Design review of a nanobody against ribonuclease VapC

An N-terminal methionine sits at the centre of this site on ribonuclease VapC from Nitrosomonadales, offering a binder both a flexible hydrophobic side chain and backbone to hydrogen-bond with. The binder reviewed here is a nanobody (VHH). All structures and binding effects below are computed predictions, and none has been measured.

Target sequence: MLLIDTDIIIDAGRGDVQAKEFLGQVAAQHILAISTITRLELLAGCRNLREWNLTQIAVRQFTELELTTEISRIAVTLFEHYRLSHGIALADGLIAATALSNGIPLVSKNQRHFRFIENLNLLPYPPTP

Starting nanobody: QVQLQESGGGLVQAGGSLRLSCTYSGQTSDITAFGWFRQAPGKERETVATIVVKNGNTQYADAVKGRFTISRDNAKDTVYLEMNSLKPEDTAVYYCASDSSSRGGKYSNNWGQGTQVTVSS

Structure prediction before any mutation:
């Protein structure tokens, strides 16, 4: 199972060739997941009902990993460790906590937002051989 | 490598129940998740249910919530899909899949050959 960060999904929705090719390749071969935070971030970016409906259709193609008590506790721990030192953002902390709680790799365009997090299995993007 | 074998498909009347089994073997220590997928004729393969190995958390497609249950018996090396209140639109080939991940970012998946489920009206 791969946890896909919001940024890759936004890029694919905007027609970015690299993001579309990546998601197409991994969707055929892997279980793709998103955090509930990713769904909320995508919905928050919608300007009208058409975009809202298209976003809801797109996110149904992913397995959604809901927030749990454990994810909440891990996110607080990540903030205590990294907020002042690295400026970890709220959404990034919750997404990283989702990956850690489920023991699955995270894929993100914004590698520098996550690479400082201990024990996070952050996969490269773009993929390397 | 992980080997997956599905069983338990067949013909059932609408409103009926069926249990699919997926036996797994091989390099199973790196498996992070299992899933059940389905593909109806002329449609793309879609996720039905998933189970996370680390914590046992389950996720379901909206179309099957409350009717289907994914479970894992690690003692029998088997993943199940309990299907209740079956509808004609549940007719598909059902696939079991596993995803594996190791340290260093190596990532792989494996698929079973599929089992046919047919729900008559």
């Amino acid at each position: 199972m791969l946890l896909i960060d919001t940024d890759i999904i936004i890029d694919a929705g905007r027609g970015d060739v690299q993001a579309k090719e990546f998601l197409g390749q991994v969707a055929a071969q892997h279980i793709l997941a998103i955090s509930t935070i990713t769904r909320l971030e995508l919905l928050a970016g919608c300007r009208n009902l058409r975009e809202w409906n298209l976003t809801q259709i797109a996110v149904r193609q992913f397995t959604e990993l809901e927030l749990t008590t454990e994810i909440s506790r891990i996110a607080v721990t990540l903030f205590e460790h990294y907020r002042l030192s690295h400026g970890i953002a709220l959404a990034d902390g919750l997404i990283a906590a989702t990956a850690l709680s489920n023991g699955i790799p995270l894929v993100s365009k914004n590698q520098r937002h996550f690479r400082f997090i201990e024990n996070l299995n952050l996969l490269p993007y773009p993929p390397t051989p | 490598q992980v080997q997956l074998q599905e069983s338990g498909g067949g013909l059932v009347q609408a409103g009926g129940s069926l249990r699919l089994s997926c036996t797994y073997s091989g390099q199973t220590s790196d498996i992070t998740a299992f899933g059940w997928f389905r593909q109806a004729p002329g449609k793309e393969r879609e996720t039905v249910a998933t189970i996370v190995v680390k914590n046992g958390n389950t996720q379901y497609a909206d179309a099957v919530k409350g009717r289907f249950t994914i479970s894992r018996d690690n003692a029998k090396d088997t993943v199940y899909l309990e299907m209740n209140s079956l509808k004609p639109e549940d007719t598909a080939v059902y696939y079991c899949a596993s995803d594996s991940s190791s340290r260093g970012g190596k990532y792989s998946n494996n698929w079973g050959q599929g089992t046919q489920v047919t729900v008559s009206s």

Numbering runs sequentially along each chain and follows no antibody scheme. In the starting model, CDR1 meets the target's Met1, CDR2 reaches its Leu100 to Asn102, and CDR3 lies against its Met1 and Gln29 to Ile31. From the framework, Phe37 rests on target Ile31 and Asp62 forms a salt bridge with target Arg60. Each round mutates the template, meaning the best nanobody so far.

Round 1 makes T32N+D99S. Thr32 in CDR1 hydrogen-bonds to the backbone of target Met1. Asp99 in CDR3 bonds to the backbone of target Met1 and Ile31 and packs against them and His30. The variant ranks far worse than the starting design. It has no reliable pose from which to read contacts, though serine may be too short to reach the backbone that aspartate holds.

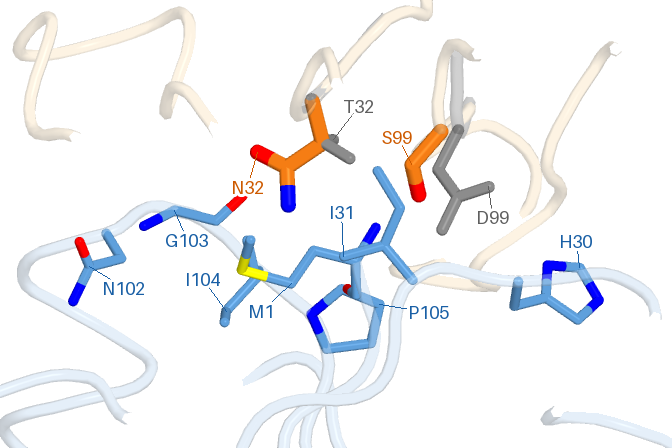
T32N+D99S is overlaid on the template's pose near target Met1, His30 and Ile31, with old side chains gray, new ones orange and target residues blue. The close-ups each come from a single predicted structure, whose polar contacts are dashed; some don't hold up in repeat predictions, and the text doesn't count them.

Round 2 tries D99R+S108Y in CDR3, replacing the same aspartate and a serine that only grazes target His30. These mutations are predicted to weaken binding greatly. The nanobody cannot be placed with confidence. Arginine reverses the charge and adds length in a close-fitting spot, which is a plausible cause, but the tyrosine could also contribute.

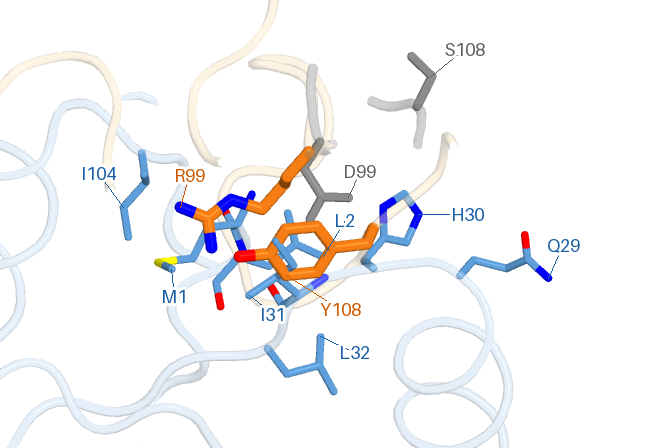
D99R+S108Y is laid onto the template's pose beside target Met1, Gln29, His30 and Ile31.

In round 3, A33R+G105D changes Ala33 of CDR1, which rests against target Met1, and Gly105 of CDR3, which brushes target Asn121 and Leu123. The result is far inferior by the score. No dependable pose emerges. A long, charged arginine probably fits poorly where a methyl group meets methionine, and losing glycine may restrict the CDR3 loop.

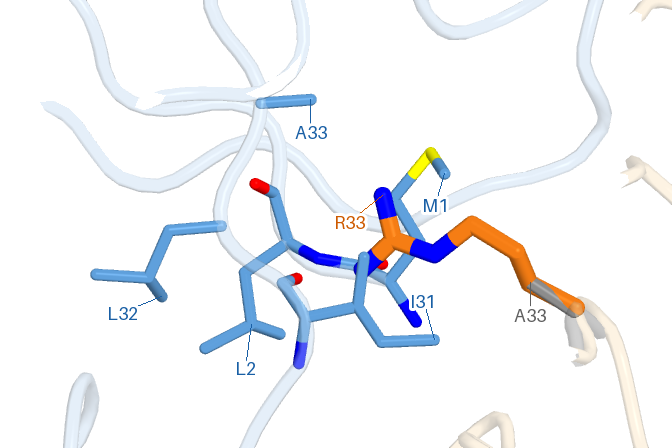
A33R is superimposed on the template's pose near target Met1, Leu2 and Ile31.

Round 4 applies T32Q+D99Y to the threonine bonded to target Met1 and the aspartate bonded to target Met1 and Ile31. Predicted binding weakens sharply. The pose is uncertain, but a rigid aromatic ring seems unlikely to reproduce aspartate's hydrogen bonds in the same space.

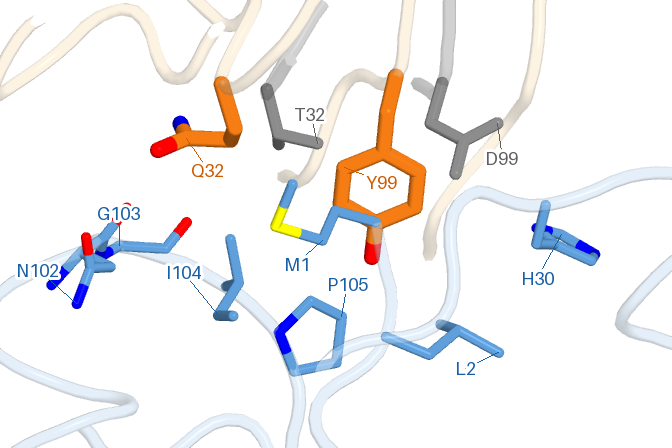
T32Q+D99Y is shown with target Met1, His30 and Asn102 to Pro105.

Round 5 introduces S102F+N109S in CDR3. Ser102 makes only slight contact with target Asn121, while Asn109 bonds to the backbone of target Gln29 and lies against Gln29 and His30. This design ranks far better and becomes the template. Ser109 keeps the asparagine's contacts, and Phe102 still only skims target Asn121. Framework Trp111 gains a hydrogen bond to the target's Gln29 backbone, while binder Tyr107 loses its packing with target Pro105. The smaller residue at 109 may let Trp111 settle closer, although neither mutation is tested alone.

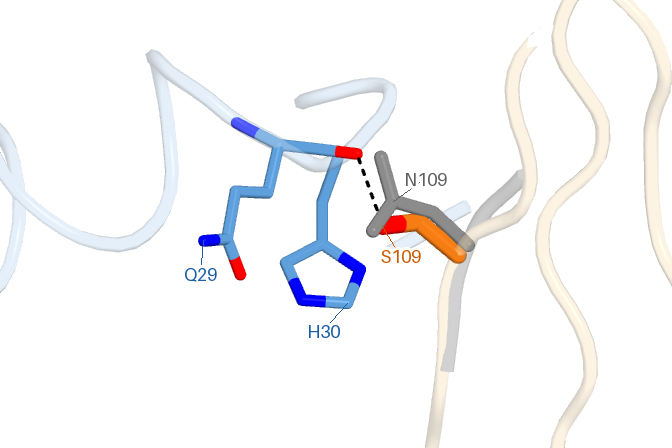
N109S appears beside target Gln29 and His30.

Round 6 tests K54S+G105A. Lys54 in CDR2 bonds to the backbone of target Leu100 and leans on Asn102, and binder Gly105 lightly touches target Leu123 and Pro124. By the score, the pair is much inferior to the new template. The model finds no convincing placement. Serine presumably lacks lysine's reach to the end of that target helix, and even alanine may disturb the loop at 105.

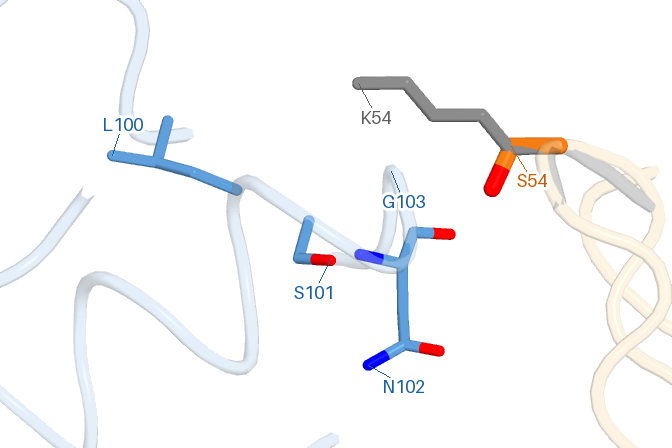
K54S is overlaid on the template's pose next to target Leu100 to Gly103.

Round 7 combines F34Y+F102W. Each phenylalanine is at the margin of the interface, Phe34 of CDR1 by target Ile31 and Phe102 by target Asn121. The combination ranks much worse. Tyr34 makes no steady contact and Trp102 packs against target Leu123, but binder Ser101 leaves target Pro105 and Trp111 loses its hold on target Gln29. Accommodating the larger ring may displace CDR3, or the added hydroxyl at 34 may disturb the nanobody's own packing.

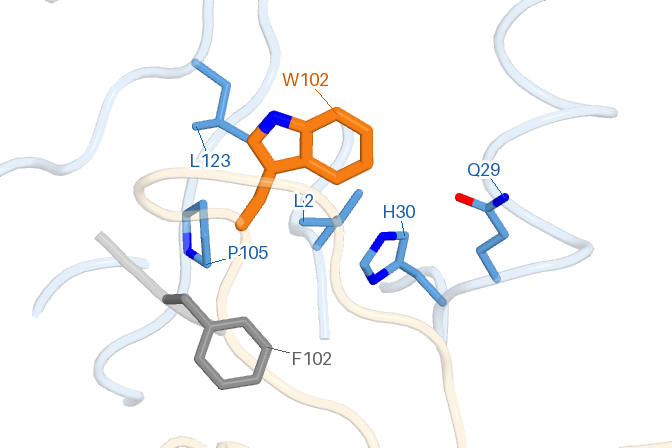
F102W is shown near target Pro105 and Leu123, with the template laid onto the new pose.

In round 8 the mutations are T50G+S109V. Thr50 of CDR2 contacts target Thr63 in this template, and binder Ser109 bonds to the target's Gln29 backbone while touching Gln29 and His30. The change is predicted to weaken binding substantially. With no trustworthy pose, the reasons are tentative: glycine removes a packing side chain, and valine puts a branched, nonpolar group where polar asparagine and serine both fit.

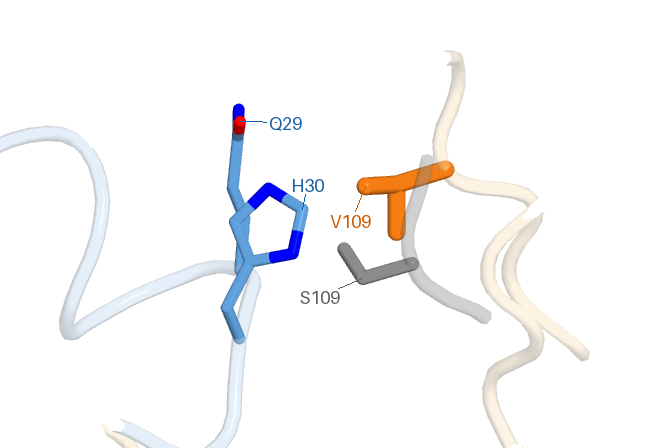
S109V is drawn with target Gln29 and His30.

Round 9 makes V53F+F102T. Val53 in CDR2 has no consistent target contact, and Phe102 just reaches target Asn121. The variant is superior by the score, and both mutations carry forward. Thr102 now hydrogen-bonds through its backbone to target Asn121. Binder Thr32 and Tyr107 gain packing with target Ile104 and Val26 respectively, while Asp99 loses a hydrogen bond to target His30. A smaller side chain at 102 may let the main chain approach the target. Phe53 makes no steady contact, so the interface does not explain any part it plays.

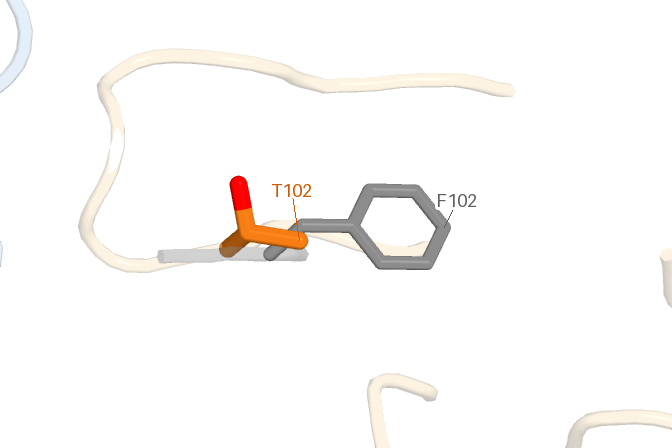
F102T is shown with no target residue close enough to draw.

Round 10 applies G35D+V52N. Gly35 in CDR1 grazes target Ile31, and Val52 in CDR2 sits against target Met1 and Asn102. This pair ranks far below the template, and its pose is unresolved. Both mutations bring polar groups toward hydrophobic target side chains, where they would probably shed water without finding good partners.

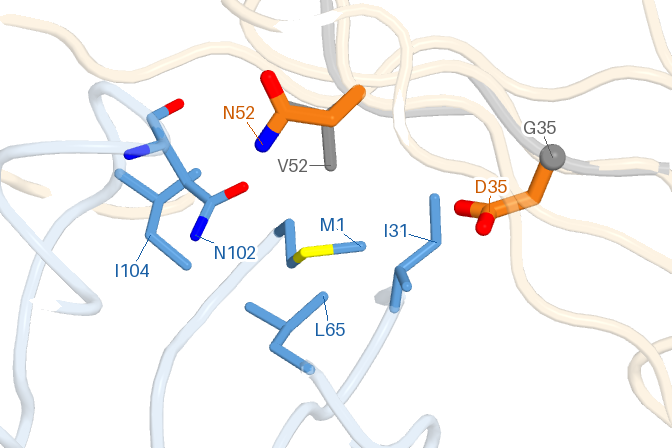
G35D+V52N is laid onto the template's pose by target Met1, Ile31 and Asn102.

Round 11 tries T50S+D99P. Thr50 now rests on target Ile31, and Asp99 still bonds to the backbone of target Met1 and Ile31. Binding is predicted to weaken markedly. Ser50 keeps its contact, but Pro99 retains only packing against target Met1. Binder Tyr107 moves from target Val26 toward Phe22, Val107 and Pro124, and CDR2 loses contacts with target Ser101 and Leu65. Proline has neither a polar side chain nor a backbone NH, so the missing hydrogen bonds at 99 are the likeliest explanation.

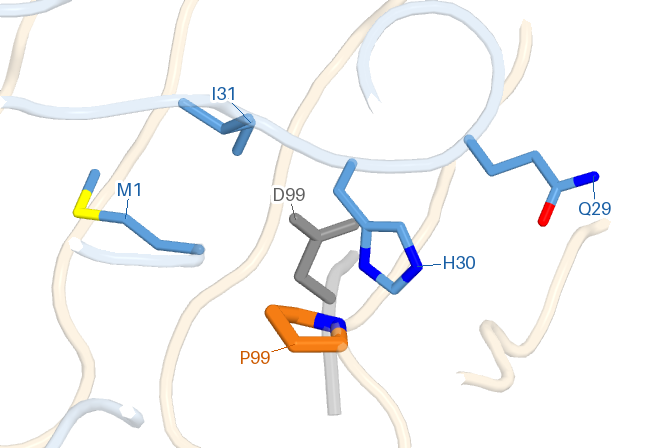
D99P is shown against target Met1, Gln29, His30 and Ile31.

Round 12 brings G105S+Y107H to CDR3. Gly105 skims target Leu123, Pro124 and Thr128, while Tyr107 packs among target Leu2, Val26, His30, Leu123 and the C-terminal tail. The design is far inferior by the score. Ser105 only brushes target Leu123. His107 hydrogen-bonds to target His30 but packs against just Leu2 and His30, and binder Trp111 lets go of target Gln29. The smaller, more polar ring seems to cover this largely hydrophobic patch less well.

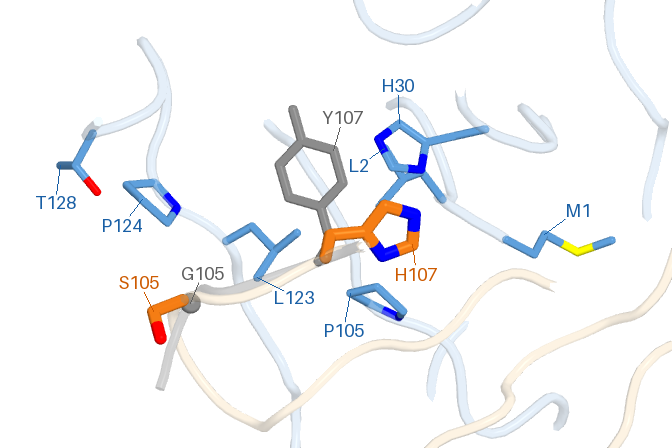
G105S+Y107H appears among target Leu2, His30, Leu123 and Pro124.

Round 13 tests Q59L+G105N, changing that same glycine and Gln59 of CDR2, which lies across target Thr63 and Leu65. The variant ranks far worse. The pose shifts, with Leu59 on target Phe62 and Thr63 and Asn105 bonding through its backbone to target Asn121. Other contacts appear too, but binder Val52 and Lys54 leave target Asn102, and Lys54 loses its bond to target Leu100. The new contacts apparently fail to make up for pulling CDR2 off that helix.

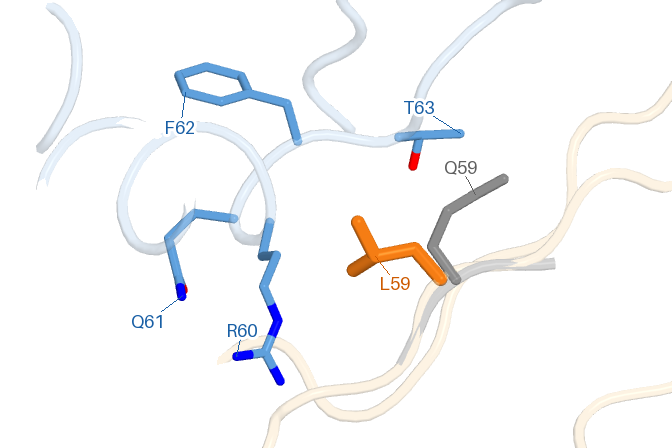
Q59L is shown by target Arg60 to Thr63, with the template superimposed on the new pose.

Round 14 introduces D99Q+G104D in CDR3. Asp99 holds the backbone of target Met1 and Ile31, whereas Gly104 has no regular target contact. The pair is predicted to strengthen binding and joins the template. Gln99 preserves the backbone bonds and the packing against target Met1, His30 and Ile31, and Asp104 finds no steady partner. Binder Trp111 adds a hydrogen bond to target Gln29, although Thr32 loses its contacts with target Met1 and Ile104, and binder Ser101 its bond to target Asn121. Glutamine's flexible, neutral amide may serve the same backbone at a lower cost of burial than aspartate, but an effect of Asp104 cannot be excluded.

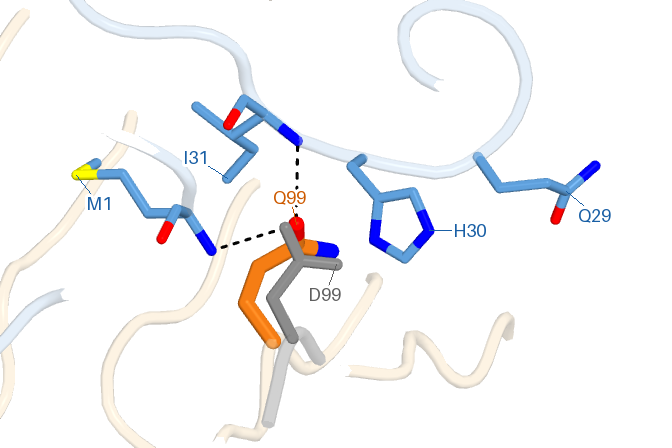
D99Q is drawn with target Met1, Gln29, His30 and Ile31.

Round 15 makes Y107W+S108N. In this template Tyr107 contacts target Leu2, His30 and Leu123, and Ser108 lightly touches target His30. By the score the result is greatly inferior. Trp107 hydrogen-bonds to target His30 and keeps Leu123 but gives up Leu2, while Asn108 remains marginal. Framework Arg45, Asp62 and Trp111 lose bonds to target Ala28, Arg60 and Gln29 respectively, suggesting that the bulkier ring may tilt the nanobody away.

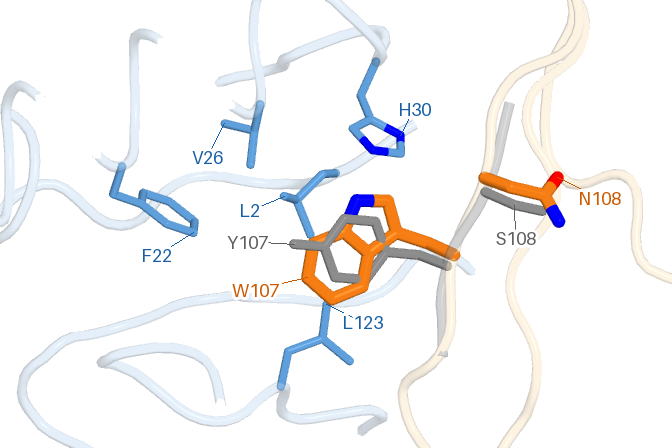
Y107W+S108N is shown near target Leu2, Val26, His30 and Leu123.

The best design overall comes from round 14. It carries V53F+D99Q+S102T+G104D+N109S relative to the start, ranks far better than that design, and has a confidently predicted interface.

Final nanobody: QVQLQESGGGLVQAGGSLRLSCTYSGQTSDITAFGWFRQAPGKERETVATIVFKNGNTQYADAVKGRFTISRDNAKDTVYLEMNSLKPEDTAVYYCASQSSTRDGKYSSNWGQGTQVTVSS

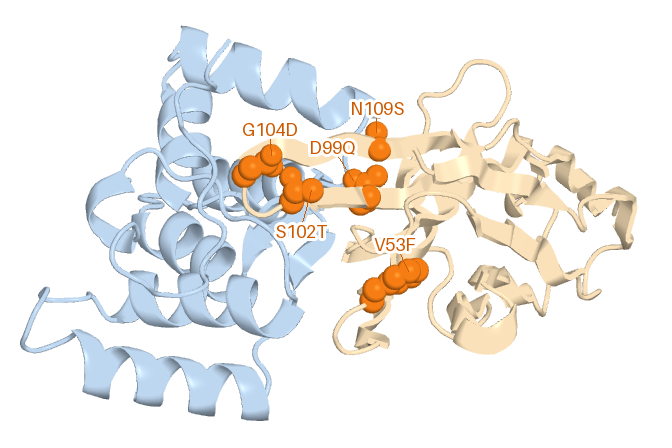
The whole final complex is shown with the target pale blue, the binder pale orange and the side chains that differ from the start as orange spheres.

The predictions favor a binder that hydrogen-bonds to the target's backbone at Met1, Gln29 and Ile31 while covering the neighbouring hydrophobic side chains. Because mutations come in pairs, each preference is an inference. Binder position 99 is central and suits a medium-sized polar residue, glutamine or aspartate, whereas designs with serine, arginine, tyrosine or proline rank far worse. Around it, binder Ala33, Phe37, Thr50 and Val52 supply uncharged packing for target Met1 and Ile31. Tyrosine is favored over histidine or tryptophan at 107. A small polar serine at 109 accompanies the contact between binder Trp111 and target Gln29, which several poorer designs lose, and threonine at 102 permits a backbone bond to target Asn121.

At the edges, the favored design keeps Lys54 and Asn55 on the target helix ending at Asn102, Gln59 on target Thr63 and Leu65, and framework Arg45 and Asp62 bonded to target Ala28 and Arg60. The predictions argue against adding charge or polarity at binder positions 33, 35 and 52, against tryptophan at 102, and against replacing Gly105, since every design that changes this lightly contacting residue ranks far worse. Above all, they disfavor gaining a local contact at the cost of the hydrogen bonds that seat the rest of the nanobody.